A phenylalanine at the very end of the target chain is the most distinctive residue of this site on MraZ, a transcriptional regulator from Lactobacillaceae. In the modelled complex, it lies among side chains from the second and third helices of a 64-residue minibinder. All structures and outcomes here are computed rather than measured, with each effect judged by comparing predicted interfaces.

The target sequence is: MFMGTYQHTLDTKNRLIIPAKFRNQLGDAFVITRWMDHSLRAYTMSGWQDFSAKINALPETNAKARQFKRFVFGGALEVEFDKQGRVNLSQTLREYANIDKDVTVFGLGDDTFELWSAEKWQAYEEETAENFDDIADGLEDLGF

The starting binder is: SIAHLAQVVLIQFRDVVKLIRDIGGDPSKKSPEEMVALMEQLMGPESFERLREDFQEVLRARRQ

Binder helix 1 runs from H4, beside the target's N-terminus, past a hydrophobic patch (target F106, L108, W121 and Y124) and the charged target residues D37 and R41, to I23 near target L58. Helices 2 and 3 cover the target's C-terminal stretch, from F132 to the terminal F144. Each variant is made from and compared with the baseline, the best design up to that point.

R50K leaves predicted affinity essentially unchanged. The arginine in binder helix 3 forms a salt bridge with target D110, whereas the shorter lysine keeps the charge but hardly reaches the aspartate. This ion pair appears to contribute little, and R50 stays.

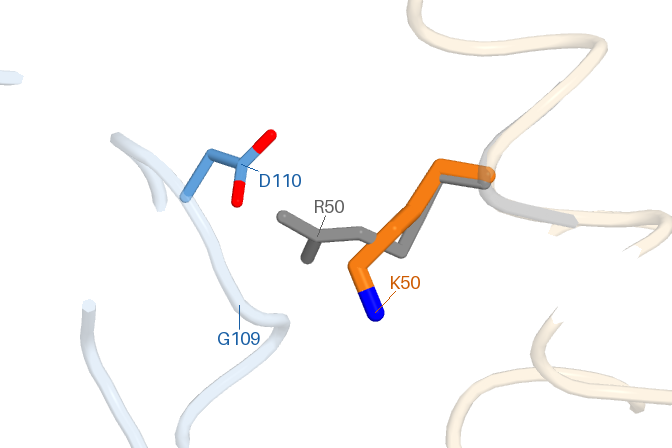
R50K is shown with target G109 and D110, with the old side chain in gray, the new one in orange and target residues in blue. Dashes in these pictures mark polar contacts in a single prediction; the text goes by what most predictions agree on, which may be fewer bonds.

With R21D/L42D, predicted affinity falls sharply. Binder R21, in helix 1, has no consistent target partner, and L42, in helix 2, only grazes target K54 and L58. The variant cannot be placed reliably on the target, so its contacts are unknown. Added negative charge or the loss of a leucine that supports the fold could be responsible, but the substitutions cannot be judged separately. Both are dropped.

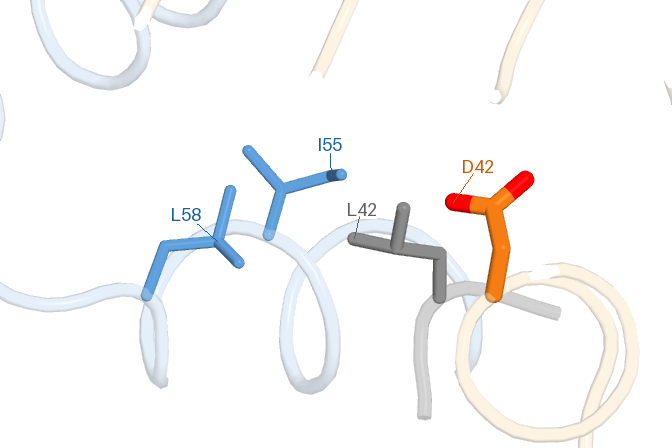
L42D, superimposed on the baseline pose, is shown beside target I55 and L58.

The H4T variant is predicted to bind more weakly. The binder's histidine rests against target M3, G4, F106 and G107 and hydrogen-bonds to the backbone of both glycines, while threonine merely brushes target T5 and F106. In this design, the loss seems to outweigh new contacts elsewhere with target E125 and G109.

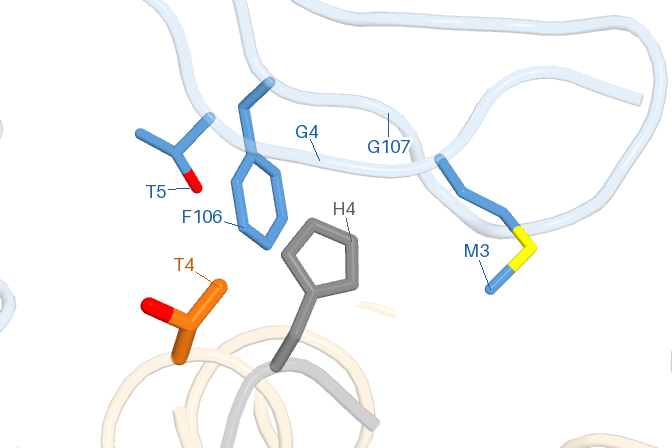
H4T is shown among target M3, G4, T5, F106 and G107.

H4Q underperforms in silico as well. Glutamine is longer than threonine and can form hydrogen bonds, yet it reproduces neither the ring's packing nor its backbone bonds. Binder R14 also loses its links to target D37 and Y124. The starting design appears to depend on the histidine's contacts, and it remains the baseline.

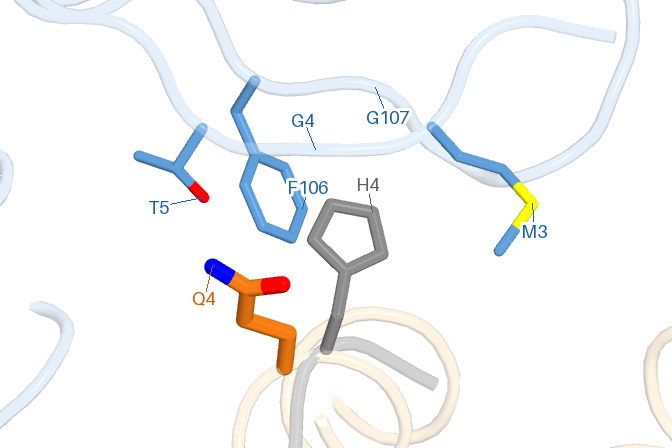
H4Q is drawn with target M3, G4, T5, F106 and G107.

Predicted affinity rises with I11T. The isoleucine, midway along helix 1, lies against target F106, L108, W121 and Y124. Threonine gives up W121 but keeps the others and hydrogen-bonds to Y124, a role previously filled by binder R14. That arginine now pairs with target E127, while binder Q7 meets W121. A small hydroxyl-bearing side chain probably suits this spot because the tyrosine gives the hydrophobic patch a polar edge. I11T enters the baseline.

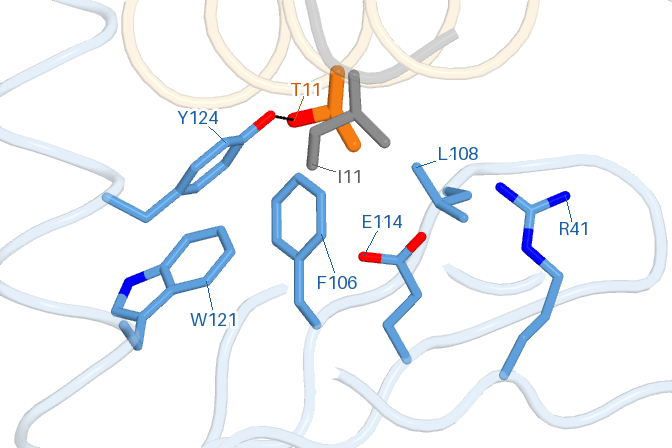
I11T is shown with target R41, F106, L108, E114, W121 and Y124.

I23W performs about as well as the new baseline in silico. Near the end of helix 1, both side chains contact target L58, A65 and F68. Tryptophan also reaches target I55, and the backbone hydrogen bond to target N62 shifts to binder D22. The extra hydrophobic surface brings no evident benefit, so I23 is retained.

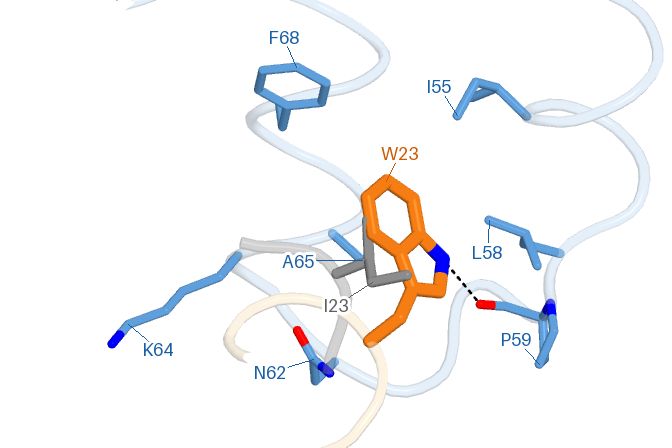
I23W appears alongside target I55, L58, P59, N62, K64, A65 and F68.

For D15S/V36I, predicted affinity holds steady. In helix 1, D15 hydrogen-bonds to target W35, touches M36 and forms a salt bridge with R41, but it also sits near the target's acidic D37 and E114. Serine largely withdraws from all of these, perhaps shedding attraction and repulsion in similar measure. In helix 2, I36 keeps the valine's contact with target L142 and adds F144. Neither substitution is carried forward.

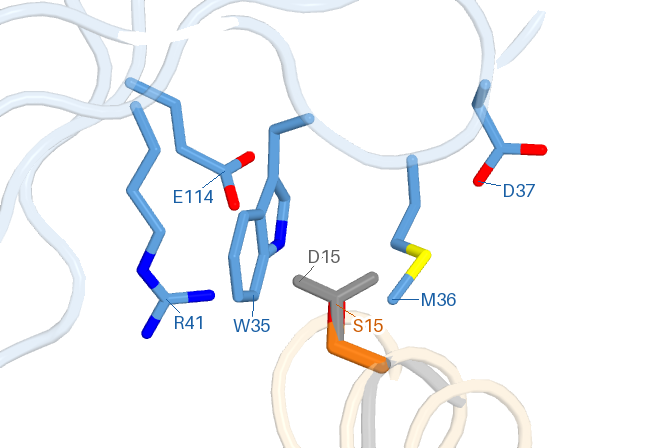
D15S is shown with target W35, M36, D37, R41 and E114.

G24Y is predicted to bind much more tightly. The glycine at the end of helix 1 makes only glancing contact with target N62, and the tyrosine just skims target L58, P59 and N62. Elsewhere, binder I23 trades target L58 for K64, and binder R52 gains a hydrogen bond to the backbone of target G143. These modest changes do not explain so large an effect, although replacing a flexible glycine may steady the helix end. The variant becomes the baseline.

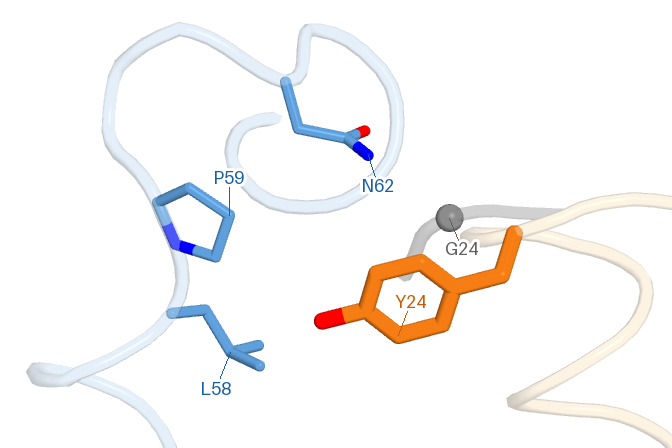
G24Y is drawn beside target L58, P59 and N62.

F48V/L59M, a pair of substitutions in helix 3, outperforms that baseline in silico. Valine preserves the phenylalanine's contact with target F144. Where L59 scarcely reaches target E140, the flexible methionine settles against target F132, a plausible match of sulfur-bearing side chain and aromatic ring. Binder P32 also takes over from V36 against target L142, and binder L42 meets target L58. Neither substitution is tested alone, so the gain belongs to the pair, and both are kept.

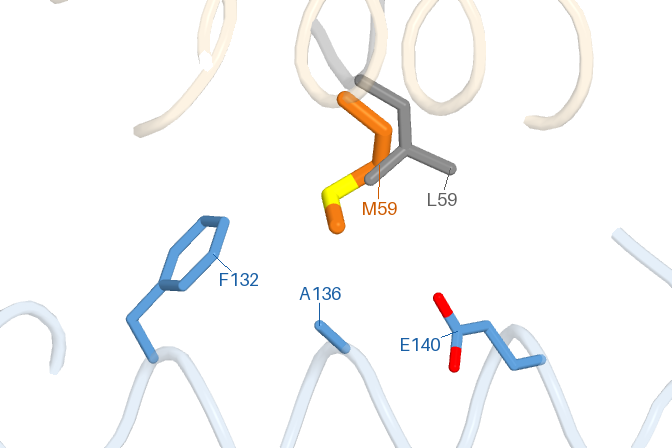
L59M is shown with target F132, A136 and E140.

H4Y makes no appreciable difference to predicted affinity. Tyrosine retains the histidine's packing against target M3, G4, F106 and G107 and its bonds to the glycine backbones, though not the hydrogen bond to target T5 present in this baseline. One aromatic ring can apparently stand in for another, and H4 stays.

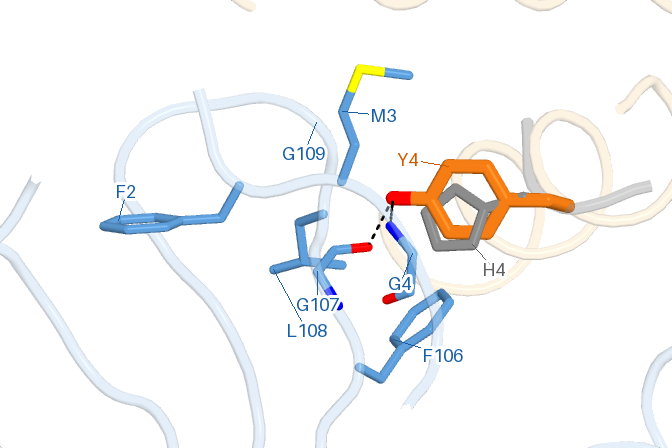
H4Y is shown among target F2, M3, G4, F106, G107, L108 and G109.

On its own, V36I leaves predicted affinity level. Binder V36 is now at the fringe of target L142 and F144, and the larger isoleucine makes fuller contact with F144. Binder V48 loses its contact with that ring, however, which suggests that packing is only redistributed. The valine is retained.

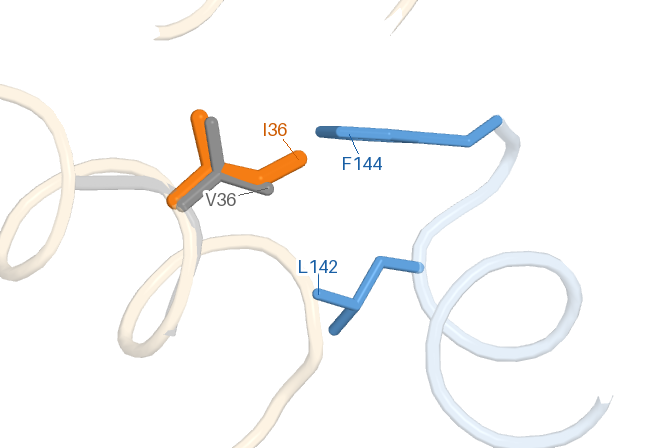
V36I is drawn next to target L142 and F144.

The D15T variant is predicted to bind about as tightly as the baseline. Threonine leans on target W35 without the aspartate's hydrogen bond or its salt bridge to target R41, and binder Q12 gains a hydrogen bond to target D110. As with serine, relief from the neighbouring negative charges may offset the lost bonds. D15 remains.

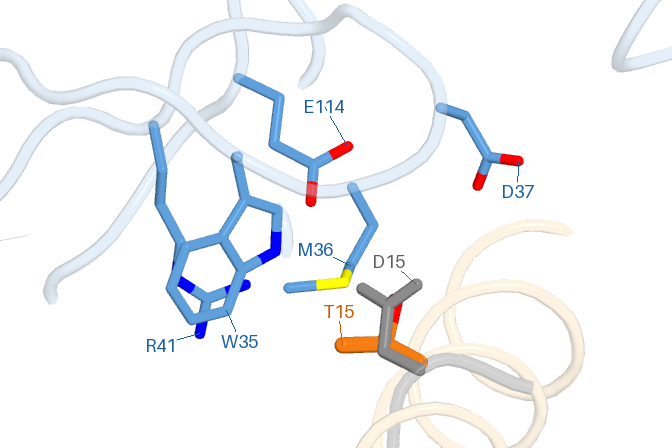
D15T appears with target W35, M36, D37, R41 and E114.

V8I is neutral in silico. This helix 1 valine already sits against target F106 and L108, and isoleucine extends the contact to target M3. The patch seems to have room for an extra carbon without rewarding it, so the baseline stands.

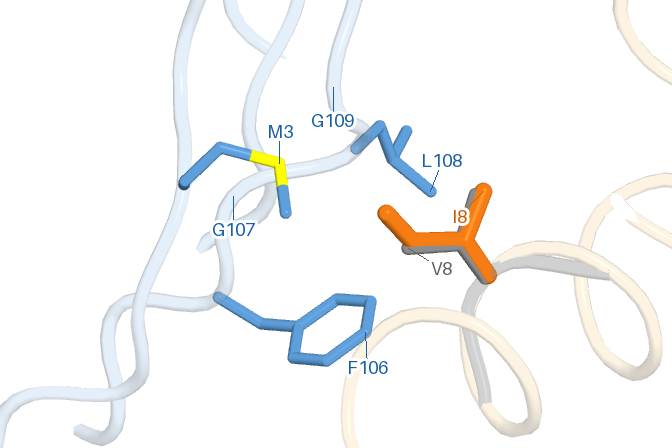
V8I is shown with target M3, F106, G107, L108 and G109.

With H4V, predicted affinity is about the same. Valine loses the histidine's hydrogen bonds and only skirts target M3 and G4, while binder Q12 gains a bond to the backbone of target L108. Similar losses accompany lower predicted affinity for H4T and H4Q in the starting design. The intervening substitutions may have reduced reliance on position 4, although no replacement is tested in both backgrounds. H4V is not adopted.

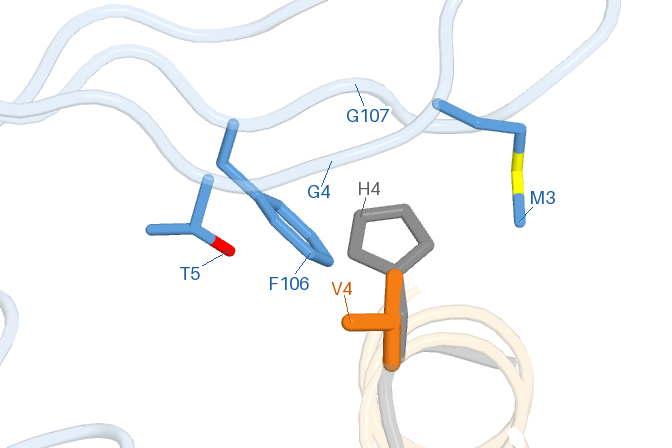
H4V is drawn among target M3, G4, T5, F106 and G107.

H4E likewise matches the baseline in silico and is set aside. Glutamate makes only marginal contact with target G4 and T5, and binder Q12 again bonds to the backbone of target L108. Tolerance of even a charged side chain supports the inference that this baseline can spare the histidine's contacts.

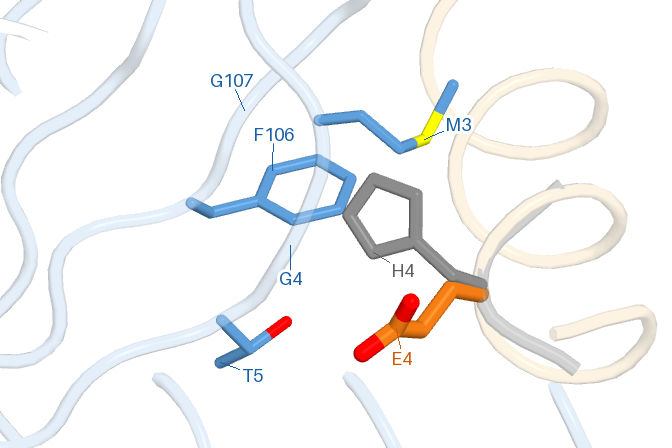
H4E is shown beside target M3, G4, T5, F106 and G107.

Q12I produces no clear shift in predicted affinity. The helix 1 glutamine lies at the edge of target L108, whereas isoleucine rests directly against it. The hydrophobic pairing is chemically reasonable but perhaps too peripheral to matter, and Q12 is kept.

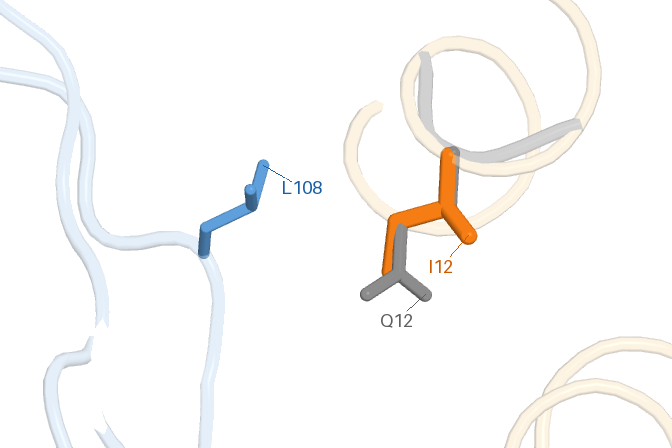
Q12I is drawn with target L108.

The best design overall is I11T/G24Y/F48V/L59M, whose predicted affinity is far higher than that of the starting binder.

Its sequence is: SIAHLAQVVLTQFRDVVKLIRDIYGDPSKKSPEEMVALMEQLMGPESVERLREDFQEVMRARRQ

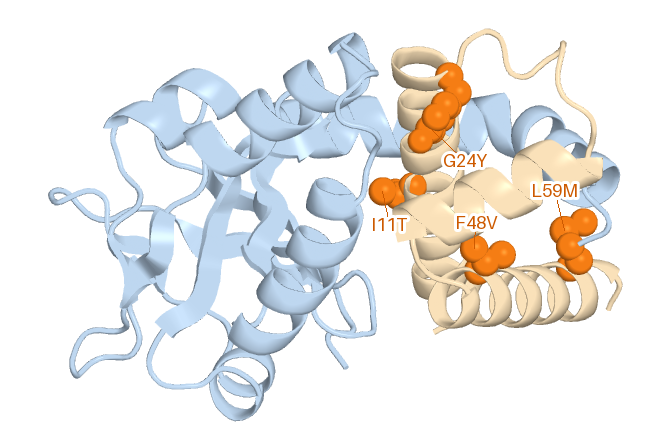
The final complex is shown with the target in pale blue, the binder in pale orange and the side chains changed by I11T/G24Y/F48V/L59M as orange spheres.

Taken together, the predictions favor a binder that covers the target's hydrophobic surfaces and meets their polar edges. In helix 1, Q7 and a small aliphatic residue at position 8 cover target F106, hydrophobic L10 and F13 cover target I135, and L19 and I23 cover target F68. Threonine is preferred to isoleucine at position 11, where it can bond to target Y124, and tyrosine is strongly preferred to glycine at position 24. Basic residues at positions 14 and 18 pair with target E127 and D37. Nonpolar side chains at positions 39, 48, 51 and 55 surround target F144, and those at 58 and 59 meet F132, with V48 and M59 favored as a pair. Many of these positions are never varied, so their roles rest on modelled contacts alone.

An aromatic ring at binder position 4 preserves the bonds to the target backbone, and histidine is the cautious choice, although the final design tolerates several alternatives. Position 15 does not appear to need its charge, and added hydrophobic contact at positions 8, 12, 23 or 36 brings no predicted gain. The changes to avoid are the paired aspartates at positions 21 and 42 and, at least in the starting background, threonine or glutamine at position 4.